# Reading a nanobody interface on a DUF6894 protein

A glutamate projects from a helix of the target, a charged side chain beside a largely nonpolar patch, and the starting nanobody closes around it. The target is a DUF6894 domain-containing protein from the Rhizobium/Agrobacterium group. All structures and outcomes here are computed predictions, and none has been checked in the laboratory.

Target sequence: MVKYFLNVDLKDGFIPDTEGLDFLNLERATAEVISGMRDIIVEHIQQGETLALRAISITDDAGHLISIVTLADAVNGFLPGIKVSGLG

Starting nanobody (VHH): QLQLVESGGGLVQPGGSLRLSCEASGFTVSTYVIYWYRQAPGKQRELVAFIDPDGSTGYADSVKGRFTISRDNAKNTVYLQMNSLRPEDTAIYYCAKIGLGYLIFRRYWGKGTPVTVSS

Predicted structure:
Amino acid sequence: MVKYFLNVDLKDGFIPDTEGLDFLNLERATAEVISGMRDIIVEHIQQGETLALRAISITDDAGHLISIVTLADAVNGFLPGIKVSGLG
Amino acid sequence: QLQLVESGGGLVQPGGSLRLSCEASGFTVSTYVIYWYRQAPGKQRELVAFIDPDGSTGYADSVKGRFTISRDNAKNTVYLQMNSLRPEDTAIYYCAKIGLGYLIFRRYWGKGTPVTVSS
């Protein structure tokens, strides 16, 4: 198990993850990040709200940057064969 | 409201079996990774098992071969089948989901179900 910190990078702000979460590996952490970003994207579209989210920064226990998952990464393959109402 | 409710814990002798249930409401279990954690007295909470949306599973080394995580999508429920139980498996067992709500990653925990393995 590896502890990663899932920090939220906003257009004009930053929300650090101070607790961290244990994952089997980076692939599992990245999957959770993508899932969470997709949920927020859908929620903001359905409510007509502006999305301030830019990326999620994955850091380790020592604070080293391991990966950045961008909004583009989260939407890639998000809609294969699926129609999502409310997309502009 | 997102809710996770664990059940099925109890007192069991070493070598015995229990099946824990985690019933979810407010979200669909098949679209998220669902985790089982446990916390023994005086110890940190530790990951036990997880199940992905695609049905892939993972286990902590200490429980591999003895525990099986599964999911019933019709009942919106995740199970942890615990076999060959040992005293060191004594803990409060929690199911959990991770989500990004209000631009903050949050852990959604159940209230836990206690498991005691004792002769």

Numbering runs sequentially along each chain and follows no antibody scheme. The glutamate is target Glu32, which accepts a hydrogen bond from binder Tyr35. Nearby, binder Asp52 pairs with target Arg28, while the nanobody's CDR3 loop lays nonpolar side chains across the target's helix and strands. Each trial alters the incumbent, the best design so far, and is judged against it.

## The helix and its flanks

Trial 1. Binder Tyr32 in CDR1 lies against target Asp39 and hydrogen-bonds to it, while Gly58 in CDR2 has no lasting contact. What do Y32K and G58E do together?

Prediction: Predicted affinity increases, and both replacements are kept. Lys32 forms a salt bridge with target Asp39 and a hydrogen bond to Ser35, and Glu58 rests against target Leu24. Either the charge pairing or the added surface could be responsible.

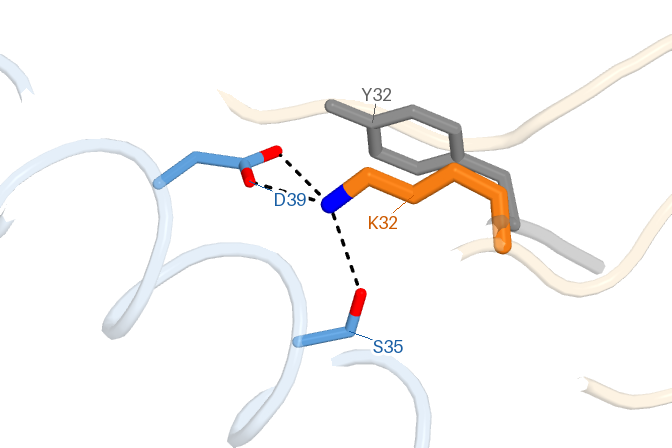
Y32K beside target Ser35 and Asp39, with the old side chain gray, the new one orange and target residues blue. In every panel, a dashed line is a polar contact in that particular model; the text goes by what most predictions agree on, which may be fewer bonds.

## CDR3 and the strands

Trial 2. Binder Phe105 nestles among target Leu6, Val33 and Ile56. How does F105H fare?

Prediction: This is a poorer predicted binder, so Phe105 stays. The nanobody shifts, His105 meets target Ile15 instead, and binder Leu103 leaves target Leu10. New contacts from binder Tyr37 and Gln44 do not make up the difference. A smaller, polar ring probably suits this hydrocarbon patch less well.

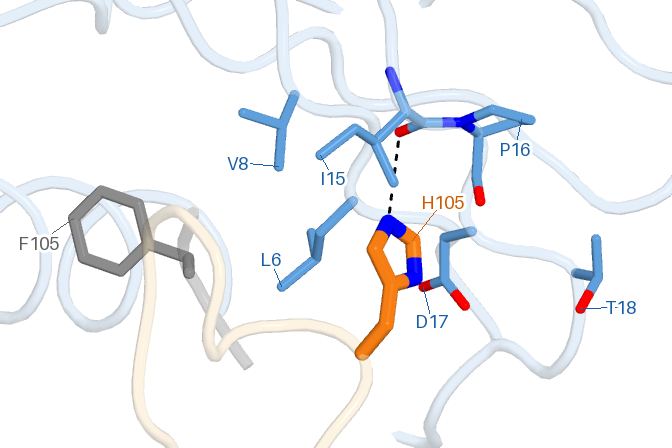
F105H, with the old binder laid onto the new pose, near target Leu6, Val8 and Ile15.

Trial 3. Binder Arg107 leans on target Leu21 and hydrogen-bonds to the backbone of Asp22. What follows from R107Y?

Prediction: The design is expected to be a stronger binder and becomes the incumbent. Tyr107 keeps the Leu21 contact without the hydrogen bond. An aromatic ring may cover leucine better than a flexible, charged chain does.

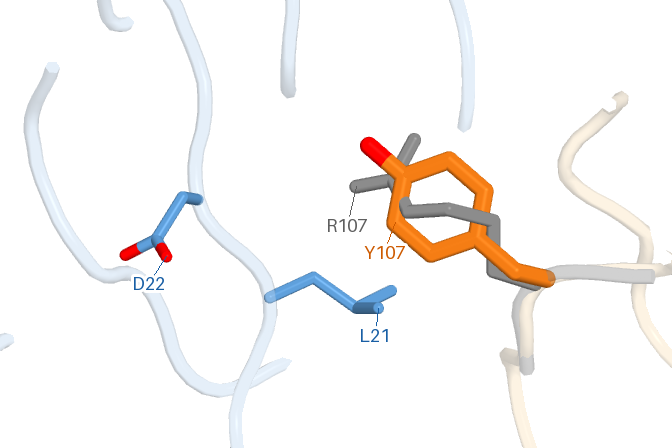
R107Y next to target Leu21 and Asp22.

Trial 4. Binder Ile104 has no settled partner on the target. What does I104K change?

Prediction: Predicted affinity rises, and Lys104 is carried forward. It forms salt bridges with Asp17 and Glu19 in a target loop. The likely benefit is that a long, positive side chain reaches acidic groups with which isoleucine cannot pair.

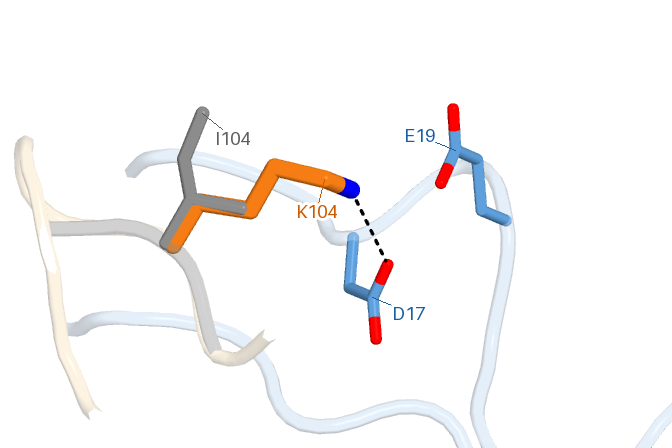
I104K with target Asp17 and Glu19.

Trial 5. Binder Gly99 also lacks a regular target contact. What comes of G99R?

Prediction: Predicted affinity decreases sharply, and glycine is retained. Arg99 finds no stable partner, and binder Lys104 loses its bridge to target Asp17. Glycine may permit a loop shape or a close fit that a bulky residue disturbs.

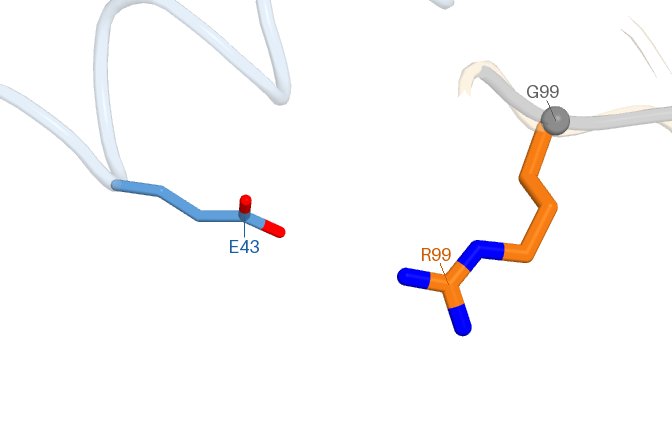
G99R in the vicinity of target Glu43.

Trial 6. In the incumbent, binder Phe105 touches target Leu6, Val33, Gly36 and Ile56. How does F105M compare?

Prediction: A weaker binder is expected, and the incumbent stands. Met105 still reaches target Leu6 and Ile56 and adds Glu32, but gives up Val33 and Gly36. Being nonpolar is apparently not enough, and the broad, rigid phenyl ring may fill this space better.

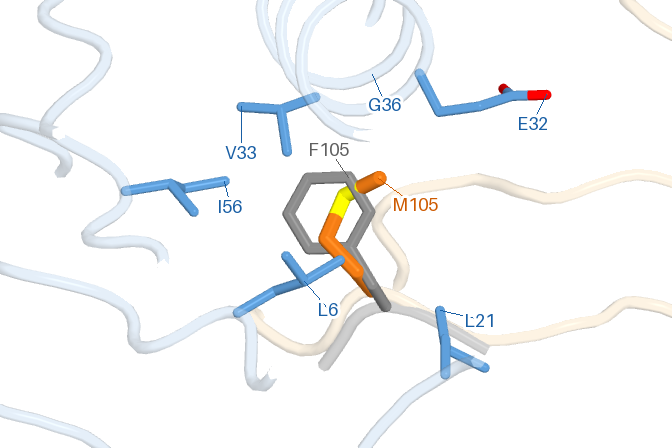
F105M among target Leu6, Glu32, Val33, Gly36 and Ile56.

Trial 7. Binder Leu103 spans target Leu10 and Ile15. What is the effect of its isomer, through L103I?

Prediction: The variant is a much poorer predicted binder and is set aside. Ile103 holds only Ile15, although elsewhere binder Phe50 gains target Leu24 and Tyr107 gains a hydrogen bond to the target's Asp22 backbone. Isoleucine branches closer to the backbone than leucine, which may keep it from reaching both partners.

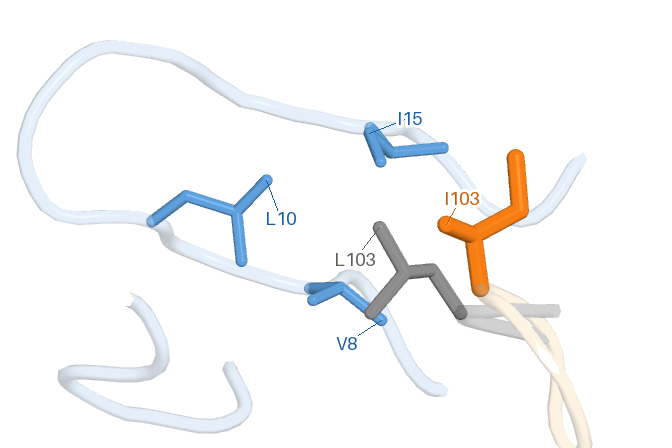
L103I beside target Val8, Leu10 and Ile15.

## Around the helix face

Trial 8. Binder Val33 sits against target Glu32, while binder Ser56 and Tyr102 make no persistent contact. What happens with V33T, S56D and Y102D?

Prediction: The combination is a better predicted binder, and all three replacements enter the incumbent. Thr33 only grazes target Arg28 and Glu32, and neither aspartate finds a steady partner. The contacts do not explain the gain.

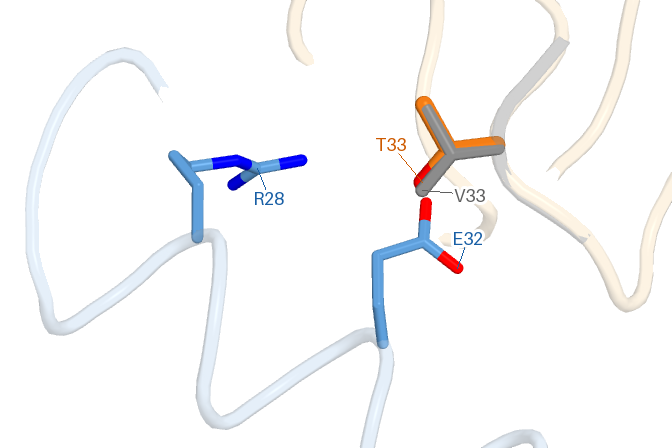
V33T near target Arg28 and Glu32.

Trial 9. Binder Thr33 brushes target Arg28 and Glu32, Leu100 covers target Gly36 and Ile40, and Tyr107 rests on target Leu21. Where do T33Y, L100N and Y107N lead?

Prediction: Predicted affinity falls steeply, and none is kept. Tyr33 lies along target Arg28, Ala31 and Glu32. Asn100 retains leucine's partners and hydrogen-bonds to the Gly36 backbone, but Asn107 scarcely reaches Leu21. Binder Lys104 loses its salt bridges, and Phe105 trades target Val33 for Val8. Polar amides on nonpolar surfaces are a plausible cause, though no single replacement can be blamed.

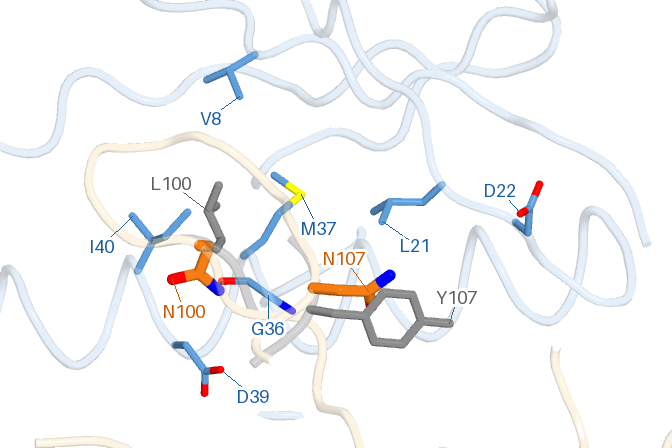
L100N and Y107N with target Leu21, Gly36 and Ile40.

Trial 10. Binder Ile98 contacts target Leu21, Phe23 and Glu32, with Leu100 and Tyr107 placed as before. What do I98H, L100V and Y107N bring?

Prediction: This design is expected to be a far weaker binder, so the incumbent remains. His98 loses target Leu21, while Val100 and Asn107 keep their predecessors' partners. The salt bridges of binder Lys104 vanish again. Together, these smaller or more polar side chains may change how CDR3 sits.

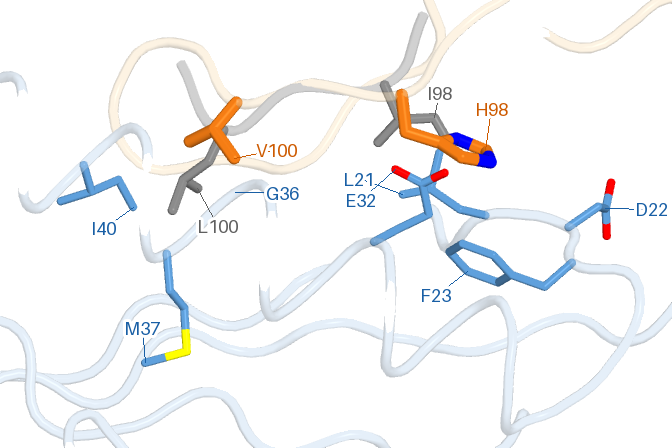
I98H and L100V with target Leu21, Phe23, Glu32, Gly36 and Ile40.

## Along CDR3 and CDR1

Trial 11. Binder Arg106 makes only glancing contact with target Leu21. What does R106S do?

Prediction: Predicted affinity is essentially unchanged, and Arg106 stays. Serine skims Leu21 just as lightly, suggesting that neither length nor charge matters much here.

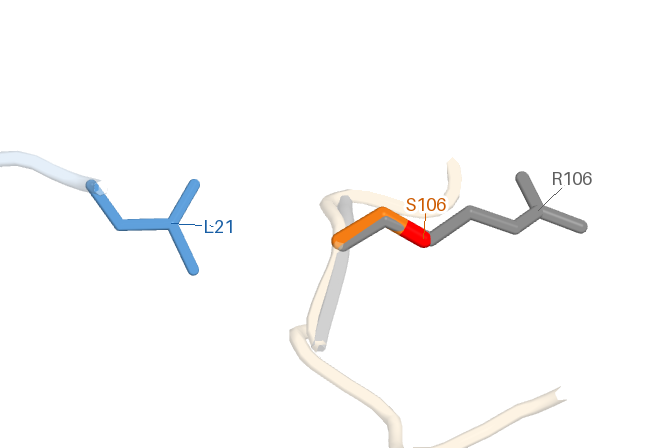
R106S beside target Leu21.

Trial 12. Binder Thr28 in CDR1 has no consistent contact with the target. How does T28P turn out?

Prediction: It is about as good a predicted binder as the incumbent and is not adopted. Pro28 likewise stays clear of the target, and the loop seems to tolerate its stiffer backbone.

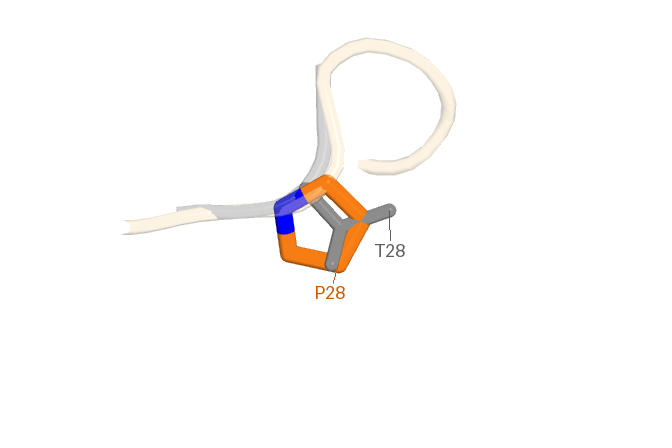
T28P, with no target residue close enough to be drawn.

## Between the strands and the helix

Trial 13. Binder Leu103 still touches target Leu10 and Ile15. What results from L103V?

Prediction: Predicted affinity decreases, so leucine remains. Val103 keeps Ile15 and loses Leu10, as isoleucine does, again pointing to reach and shape. The contacts leave open why valine costs less than isoleucine.

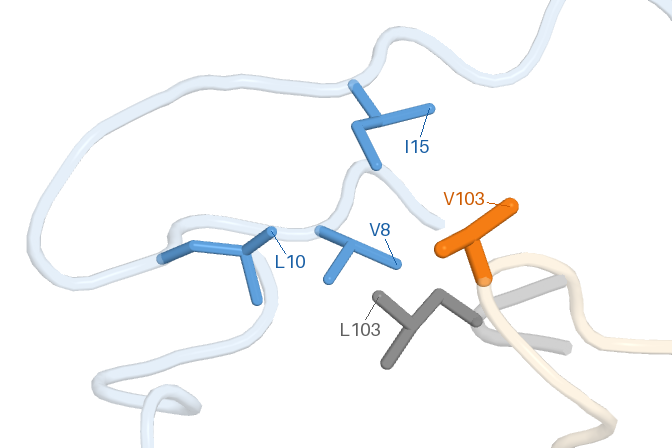
L103V near target Val8, Leu10 and Ile15.

Trial 14. Binder Phe50 in CDR2 lies against target Arg28, and Phe105 against target Leu6, Val33 and Ile56. What about F50W with F105V?

Prediction: A much weaker binder is expected, and both replacements are dropped. Trp50 maintains the Arg28 contact, but Val105 reaches only Leu6. The nanobody moves, gaining hydrogen bonds through its Thr33 and Tyr37, while Leu103 leaves target Ile15 and Lys104 parts from the acidic loop. An underfilled patch would fit the other results at position 105, although tryptophan may contribute too.

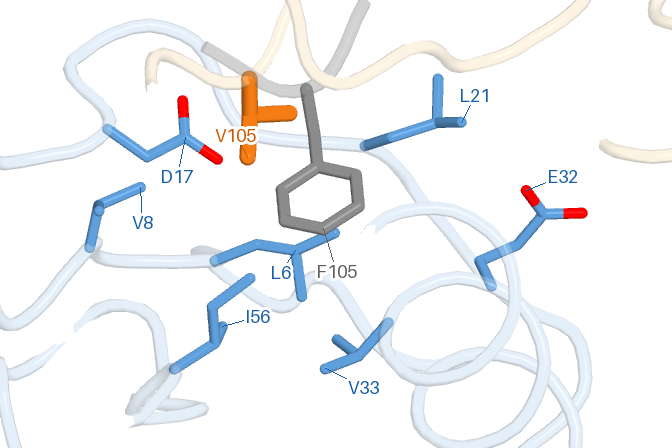
F105V with target Leu6, Val33 and Ile56.

Trial 15. Binder Thr33 is in faint contact with target Arg28 and Glu32. What happens when T33V restores the starting residue?

Prediction: Predicted affinity holds about level, and the incumbent keeps threonine. Val33 settles against Glu32 once more. This suggests that the gain in trial 8 comes from S56D, Y102D or both, despite their lack of steady contacts.

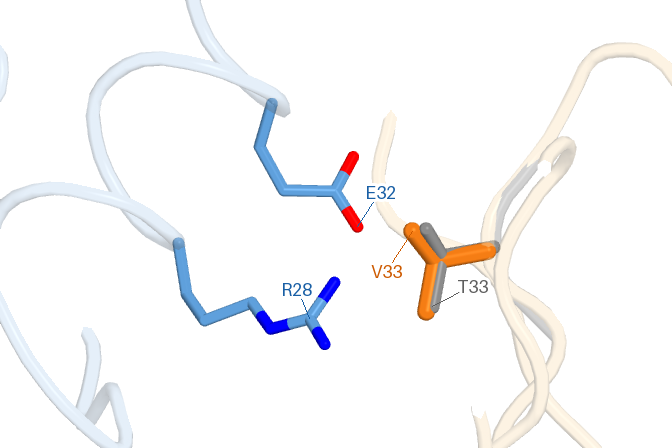
T33V next to target Arg28 and Glu32.

Trial 16. Binder Leu103 meets target Leu10 and Ile15, Phe105 meets target Leu6, Val33 and Ile56, and Tyr107 meets target Leu21. How do L103I, F105K and Y107R perform together?

Prediction: The result is a far poorer predicted binder and is discarded. In a shifted pose, Lys105 has no stable contact and Ile103 touches only Leu10. Arg107 stays on Leu21 and pairs with target Asp17, but binder Lys104 loses its bridges. A charge facing the nonpolar patch is probably costly, though L103I is already unfavorable on its own.

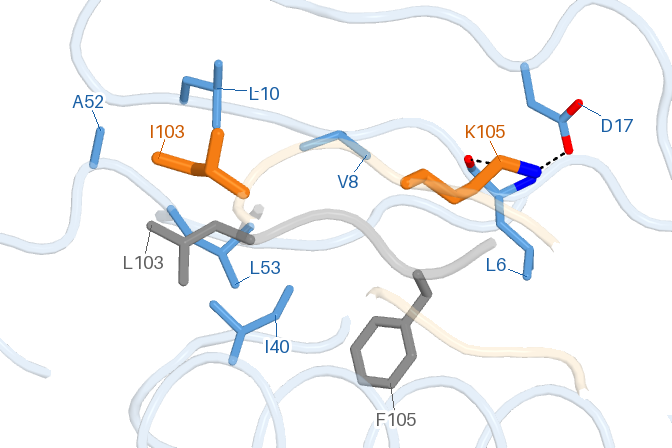
F105K and L103I, with the old binder laid onto the new pose, near target Leu6, Val8 and Leu10.

## The whole interface

The best design is the incumbent from trial 8, carrying Y32K, V33T, S56D, G58E, Y102D, I104K and R107Y. It is expected to be a much stronger binder than the starting nanobody, and its interface is modelled with confidence.

Final sequence: QLQLVESGGGLVQPGGSLRLSCEASGFTVSTKTIYWYRQAPGKQRELVAFIDPDGDTEYADSVKGRFTISRDNAKNTVYLQMNSLRPEDTAIYYCAKIGLGDLKFRYYWGKGTPVTVSS

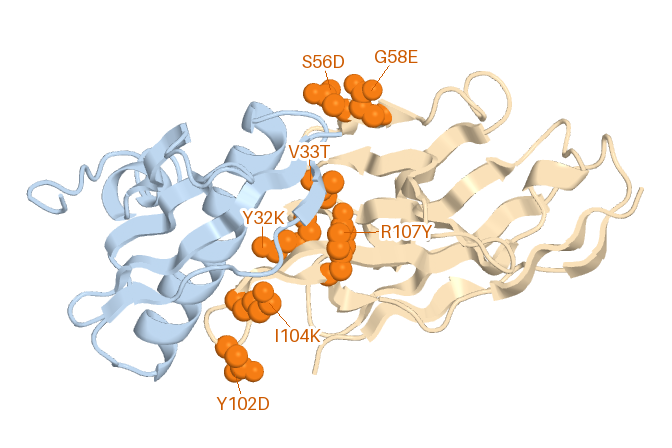
The final complex, with the target pale blue, the binder pale orange and side chains that differ from the start as orange spheres.

The predictions favor a CDR3 with closely fitted nonpolar side chains. Binder position 105 does best with phenylalanine against target Leu6, Val33 and Ile56, and position 103 with leucine across target Leu10 and Ile15. Tyrosine is preferred to arginine at 107, over target Leu21. Binder Ile98 and Leu100 complete this surface, though they are varied only in combinations.

Around that core, the models favor complementary polar groups: binder Lys104 at target Asp17 and Glu19 and, with less certain individual benefit, Lys32 at target Asp39 and Glu58 by target Leu24. Binder Tyr35 at target Glu32 and Asp52 at target Arg28 appear in both the starting and final designs but are never varied.

The predictions argue against small, flexible or polar residues at binder position 105, branching near the backbone at 103, and arginine in place of Gly99. They also caution against trusting a new hydrogen bond when it comes at the expense of CDR3's nonpolar packing or its salt bridges to the target's acidic loop.